The target is a putative Se/S carrier protein-like domain-containing protein from Carnobacteriaceae.

Target sequence: MINRQHYGILVFESSSAASQAEIKMTEKNWSCRLIPIPEQLSAGCGLVLQLSVGDLKEIKTFITKEAISCDGIYEVKVSKERKKTVSPWKQ

Starting nanobody, numbered sequentially along the chain: QVQLVESGGGLVQAEGSLRLSCLVSGDVDFSYATGWYRQAPGKQREFVARITFTGKLEYADSVRGRFTISKDNSKKTLYLQMGSLQPEDTAVYYCRLNYGRNYWGQGTQVTVSS

All structures and outcomes here are computed, with each effect judged by a predicted interface score and none confirmed by experiment.

Problem: With the starting nanobody as the reference, what does p.Tyr32Val in CDR1 do?

Solution: It is predicted to destabilize the complex. The binder's Tyr32 rests against target Gly72, Ile73, Tyr74 and Pro88 and hydrogen-bonds to the backbone of Ile73 and Trp89. With valine, no reliable binding mode emerges, plausibly because it has neither the reach nor the hydroxyl.

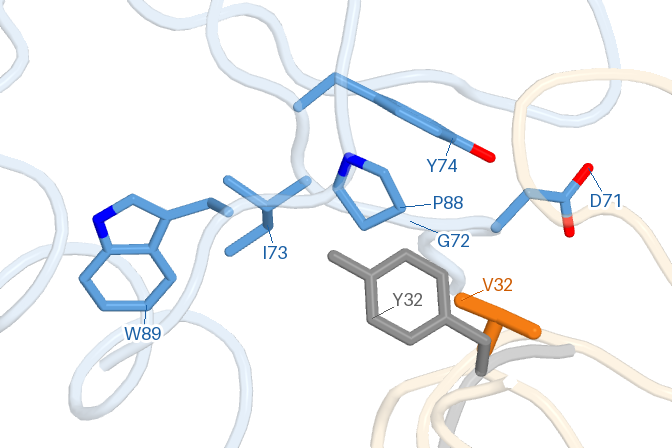
The p.Tyr32Val site near target Gly72, Ile73, Tyr74 and Pro88, with the old side chain gray, the new one orange and target residues blue. These views use one predicted model apiece and draw its polar contacts as dashes; the text follows the consensus of the predictions, so the two can differ.

Problem: How does p.Phe53Gln in CDR2 fare?

Solution: This design ranks worse. The binder's Phe53 lies against target Lys60 and the stretch from Cys70 to Ile73, with a main-chain hydrogen bond to Cys70. The glutamine design cannot be placed with confidence, and a polar amide may suit this partly nonpolar patch poorly.

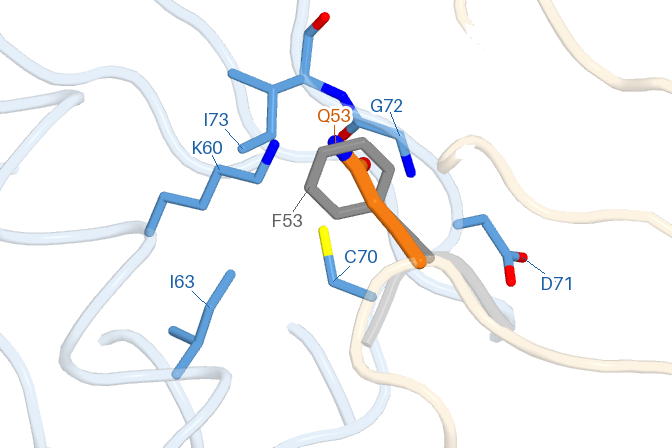
A view of p.Phe53Gln with target Lys60 and Cys70 to Ile73.

Problem: What about p.Phe53Val at the same position?

Solution: Valine is inferior by the score, and its pose is also uncertain. Nonpolar character alone seems insufficient: a short, branched side chain probably cannot reach across target Gly72 and Ile73 as the ring does.

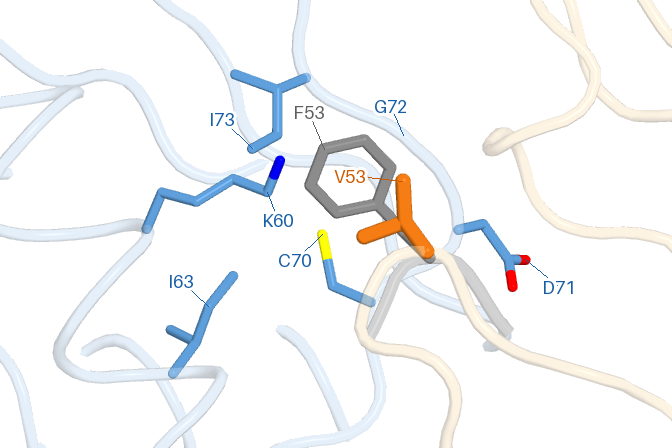
The p.Phe53Val site beside target Cys70, Gly72 and Ile73.

Problem: What follows from p.Tyr32Ala in CDR1?

Solution: It is expected to reduce affinity, and the model settles on no dependable pose. Like valine, alanine gives up the ring that covers target Gly72 to Tyr74, along with the hydroxyl. Neither design tells us which loss matters more.

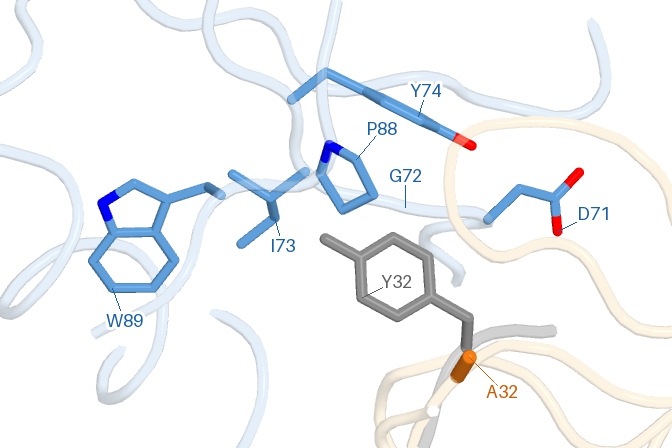
A close-up of p.Tyr32Ala with target Gly72, Ile73, Tyr74 and Pro88.

Problem: How does p.Phe53Met in CDR2 compare with the reference?

Solution: It ranks better and becomes the reference. The binder's Met53 keeps the main-chain bond to target Cys70 and the packing on Gly72 and Ile73, though it no longer meets Lys60. Elsewhere, binder Thr54 gains contact with target Ile68, while binder Asn98 loses a hydrogen bond to target Tyr74. Taken with glutamine and valine, this suggests that the site prefers a long nonpolar side chain, perhaps best a flexible one.

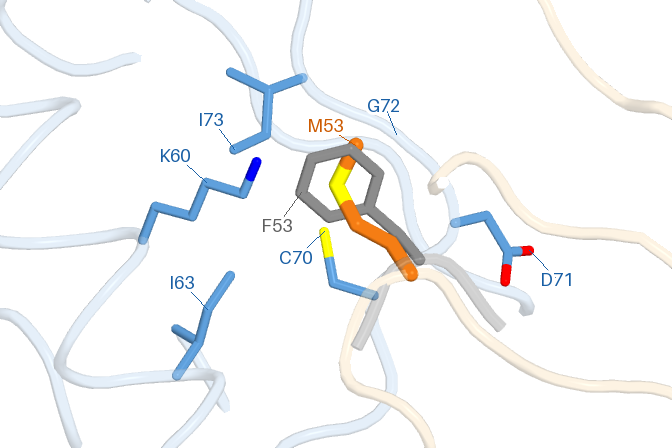
The p.Phe53Met site among target Lys60, Cys70, Gly72 and Ile73.

Problem: Turning to CDR3, what is the effect of p.Tyr99Leu?

Solution: The mutation is predicted to destabilize the complex severely. The binder's Tyr99 sits against target Pro88, and with leucine the placement becomes unreliable. Aromatic faces pair well with proline rings, an interaction that leucine presumably cannot reproduce.

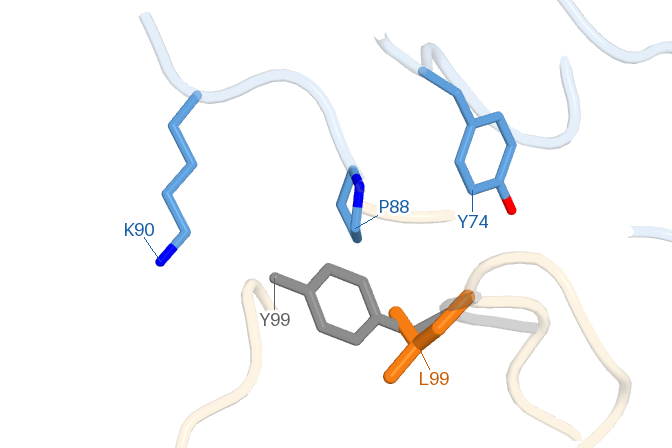
A view of p.Tyr99Leu with target Tyr74, Pro88 and Lys90.

Problem: Where does p.Thr52Ser in CDR2 rank?

Solution: It is about level with the reference and is not kept. Threonine and serine both pack against target Ser69, so the extra methyl group appears to contribute little.

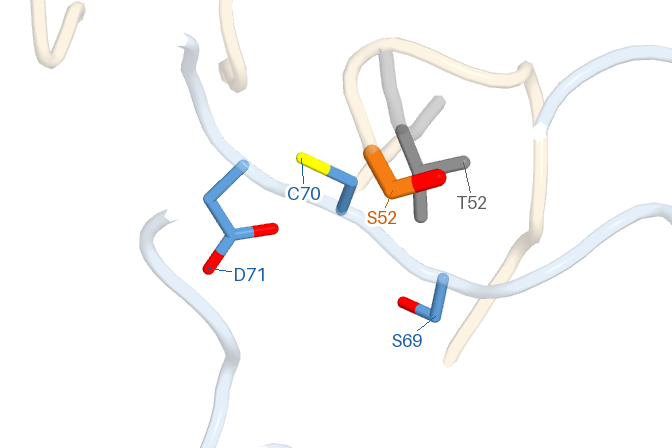
The p.Thr52Ser site beside target Ser69, Cys70 and Asp71.

Problem: What happens with p.Ala33Pro in CDR1?

Solution: The design ranks worse. In the reference, binder Ala33 touches target Asp71 and shares a backbone hydrogen bond with it, whereas proline yields no trustworthy pose. Proline lacks an amide hydrogen and restricts the main chain, and either feature could upset this close approach.

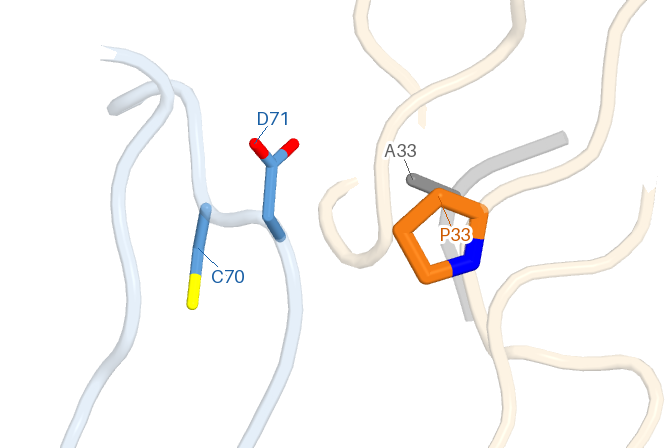
A close-up of p.Ala33Pro with target Cys70 and Asp71.

Problem: How does p.Tyr99Met in CDR3 perform?

Solution: It is far inferior by the score. The tyrosine ring on target Pro88 is gone, and the binding mode is again undetermined. Methionine is flexible and nonpolar, yet like leucine it offers no flat face, which seems to be what this contact needs.

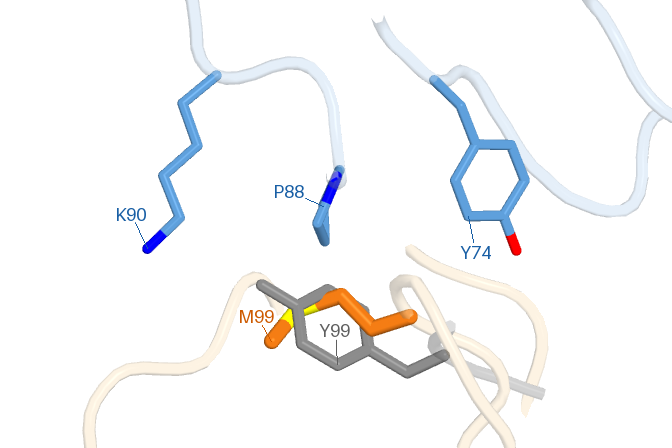
The p.Tyr99Met site near target Tyr74, Pro88 and Lys90.

Problem: And p.Tyr99Phe?

Solution: This mutation is expected to enhance affinity greatly, and the design becomes the reference. The binder's Phe99 still packs on target Pro88. Framework Tyr37 of the binder gains a hydrogen bond to target Glu13, while binder Tyr32 and Thr54 lose contact with target Pro88 and Ile68, respectively. The series suggests that the ring is needed and the hydroxyl is a liability, although the contacts do not explain so large a gain.

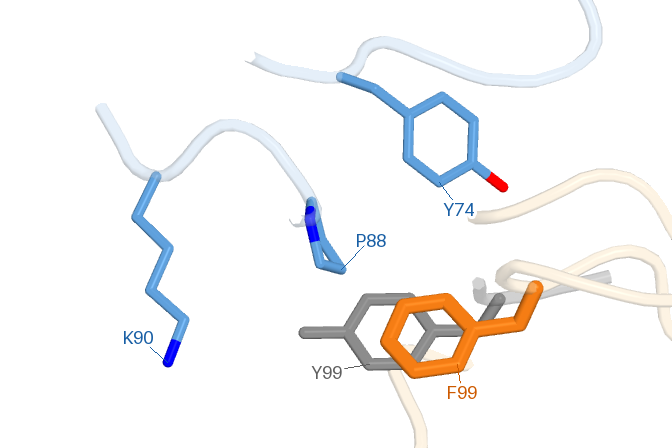
A view of p.Tyr99Phe with target Tyr74, Pro88 and Lys90.

Problem: What does p.Gly100Phe do at the next CDR3 position?

Solution: It is predicted to stabilize the complex and is carried into the reference. The binder's Gly100 offers only backbone hydrogen bonds, to target Ser42 and Tyr74. Phenylalanine preserves them and adds packing against target Leu41, Tyr74, Val86, Ser87 and Pro88, while binder Asn98 gains a bond to the backbone of target Ser42. The benefit probably comes from covering a largely hydrophobic surface that glycine leaves bare.

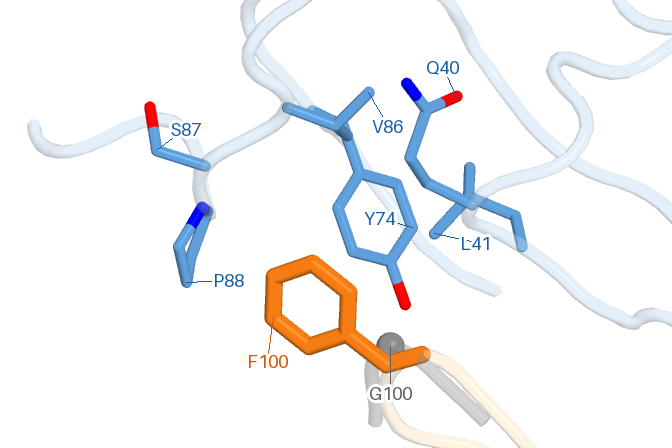
The p.Gly100Phe site among target Leu41, Tyr74, Val86, Ser87 and Pro88.

Problem: How does p.Asn98Met in CDR3 compare?

Solution: The ranking hardly moves, so asparagine stays. The binder's Met98 exchanges the hydrogen bond to target Ser42 for packing on Ala43 and Asp71, and binder Asn102 also meets target Ala43. The losses and gains may simply cancel.

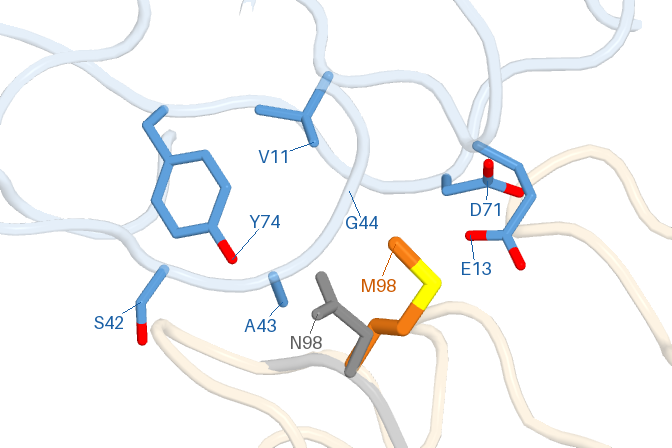
A close-up of p.Asn98Met with target Ser42, Ala43 and Asp71.

Problem: With phenylalanine now at position 100, what does p.Phe99Leu do?

Solution: It ranks far worse. The binder's Phe99 lies on target Pro88, and leucine once more leaves the complex without a convincing pose. The neighboring ring at position 100 also touches that proline, but apparently cannot stand in for this one.

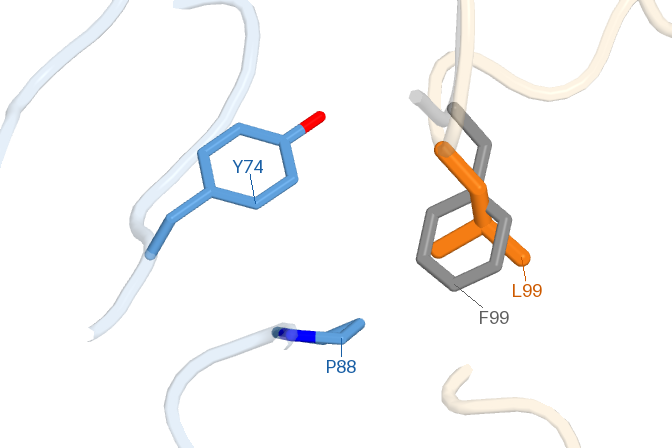
The p.Phe99Leu site beside target Tyr74 and Pro88.

Problem: What is the effect of p.Lys56Ala in CDR2?

Solution: Affinity is expected to stay much the same, and the reference stands. The binder's Lys56 leans on target Ser69, whereas alanine only grazes Ala67. Neither the length nor the charge of lysine seems important here.

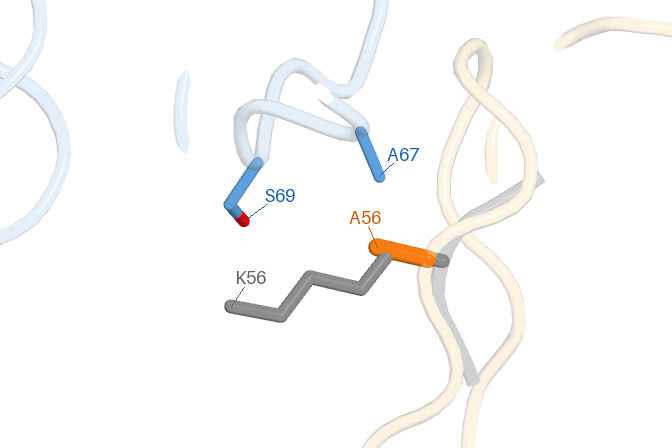
A view of p.Lys56Ala with target Ala67 and Ser69.

Problem: How does p.Thr52Ser fare against the present reference?

Solution: The two are again comparable by the score, and threonine is retained. This time the packing on target Ser69 fades to a light touch along Ile68 to Asp71, which suggests that the contact carries little weight.

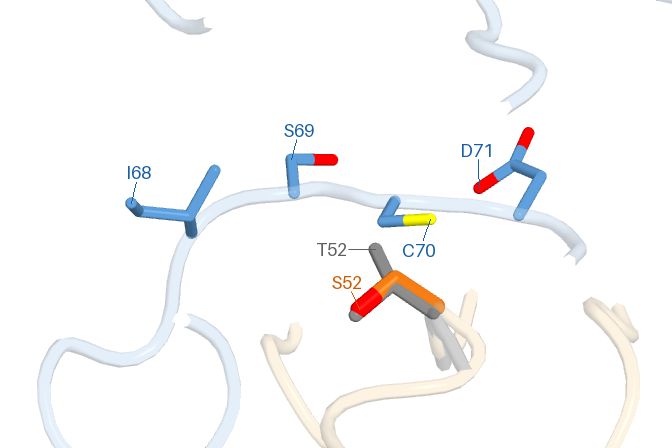
The p.Thr52Ser site along target Ile68 to Asp71.

Problem: What does p.Ala33Thr in CDR1 bring?

Solution: It is predicted to destabilize the complex. The binder's Thr33 still packs on target Asp71 and hydrogen-bonds to it, but alanine's backbone-to-backbone bond disappears. So do the salt bridge from binder Arg50 to target Asp71 and the hydrogen bond from binder Tyr37 to target Glu13. As with proline, a bulkier residue seems to disturb a closely fitted spot.

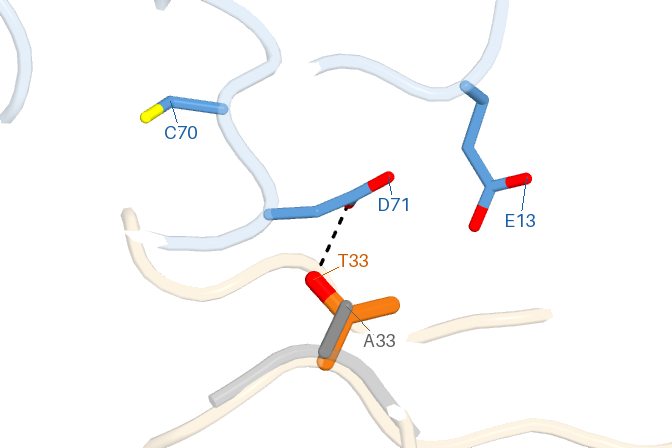
A close-up of p.Ala33Thr with target Glu13, Cys70 and Asp71.

Problem: Where does p.Phe100Tyr in CDR3 rank?

Solution: It ranks about equally and is not adopted. Tyrosine keeps the packing and backbone bonds of phenylalanine and adds a hydrogen bond to the main chain of target Val86. That bond may only repay the cost of taking the hydroxyl out of water, leaving the ring as the likely contributor.

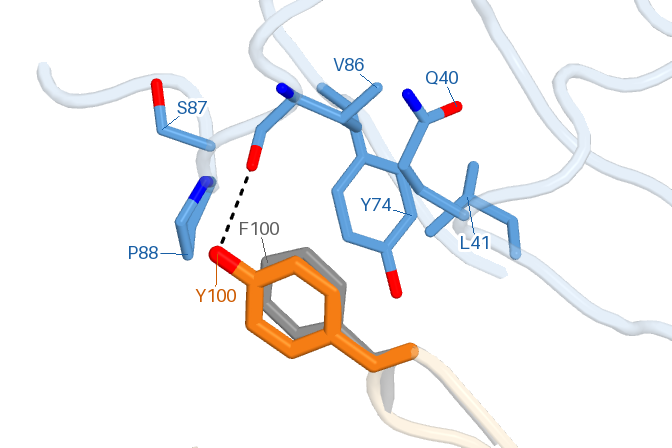
The p.Phe100Tyr site among target Leu41, Tyr74, Val86 and Pro88.

Problem: What results from p.Asn98Ser in CDR3?

Solution: Predicted stability is essentially unchanged, so the reference remains. Serine loses asparagine's bond to target Ser42 and just brushes Ala43, Asp71 and Tyr74. Meanwhile, target Ala43 gains a backbone bond with binder Phe100 and contact with binder Asn102. As with methionine, the loop appears able to compensate.

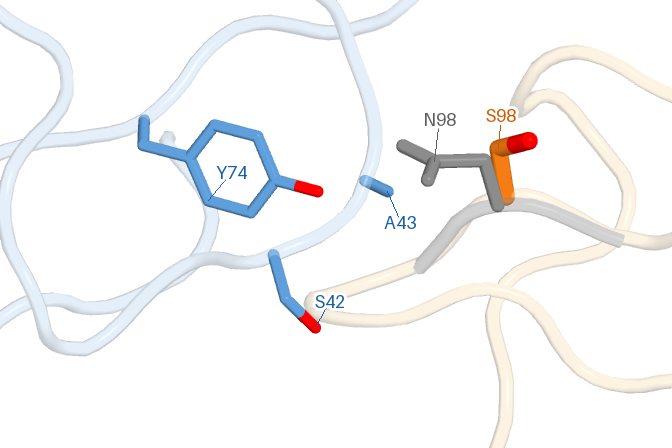
A view of p.Asn98Ser with target Ser42, Ala43 and Tyr74.

Problem: How does p.Asn98Tyr compare?

Solution: It is inferior by the score. The binder's Tyr98 packs on target Asp71 instead of bonding to Ser42, and binder Arg101 picks up contacts with target Glu39, Leu41 and Ala43. However, target Glu13 loses its hydrogen bond with binder Tyr37 and its salt bridge with binder Arg96, and binder Lys56 leaves target Ser69. Since asparagine, methionine and serine are all tolerated, the bulky ring probably forces an unfavorable shift.

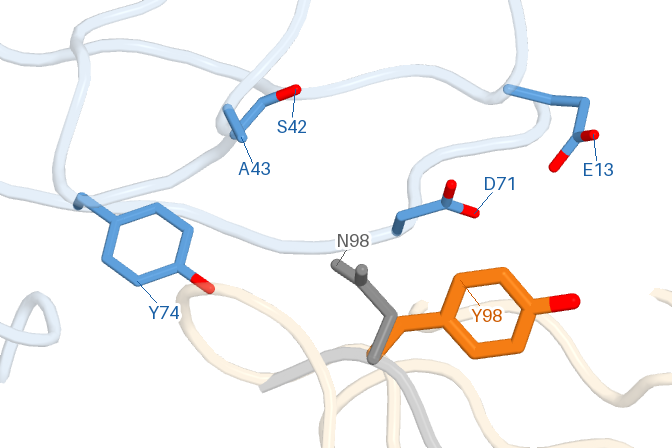
The p.Asn98Tyr site near target Glu13, Ser42, Ala43 and Asp71.

The best design overall is p.Phe53Met/p.Tyr99Phe/p.Gly100Phe, which ranks far better than the starting nanobody and has a confidently predicted interface.

Final sequence: QVQLVESGGGLVQAEGSLRLSCLVSGDVDFSYATGWYRQAPGKQREFVARITMTGKLEYADSVRGRFTISKDNSKKTLYLQMGSLQPEDTAVYYCRLNFFRNYWGQGTQVTVSS

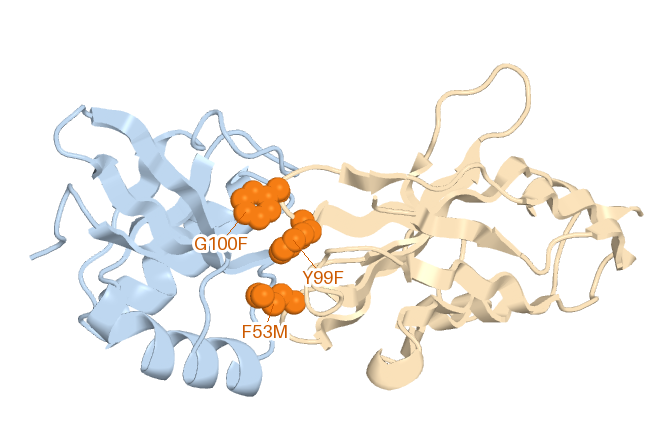
The whole final complex, with the target pale blue, the binder pale orange and the side chains that differ from the start as orange spheres.

What does this target want from a binder? The predictions favor aromatic rings around its Tyr74 and Pro88: tyrosine at binder position 32, phenylalanine at 99, and phenylalanine or tyrosine at 100, reaching toward target Leu41 and Val86. Along target Cys70 to Ile73, they favor backbone pairing, with a small alanine at binder position 33 and a long nonpolar side chain at 53, where methionine does best.

The favored design also meets target Asp71 with binder Arg50, and target Glu13 with binder Tyr37 and Arg96. These binder residues are not themselves varied, so their importance is inferred from the poorer designs that lose their bonds. Binder positions 52, 56 and 98 allow some freedom. The predictions argue against small aliphatic residues at 32, proline or threonine at 33, glutamine or valine at 53, tyrosine at 98 and, most strongly, giving up the aromatic ring at 99.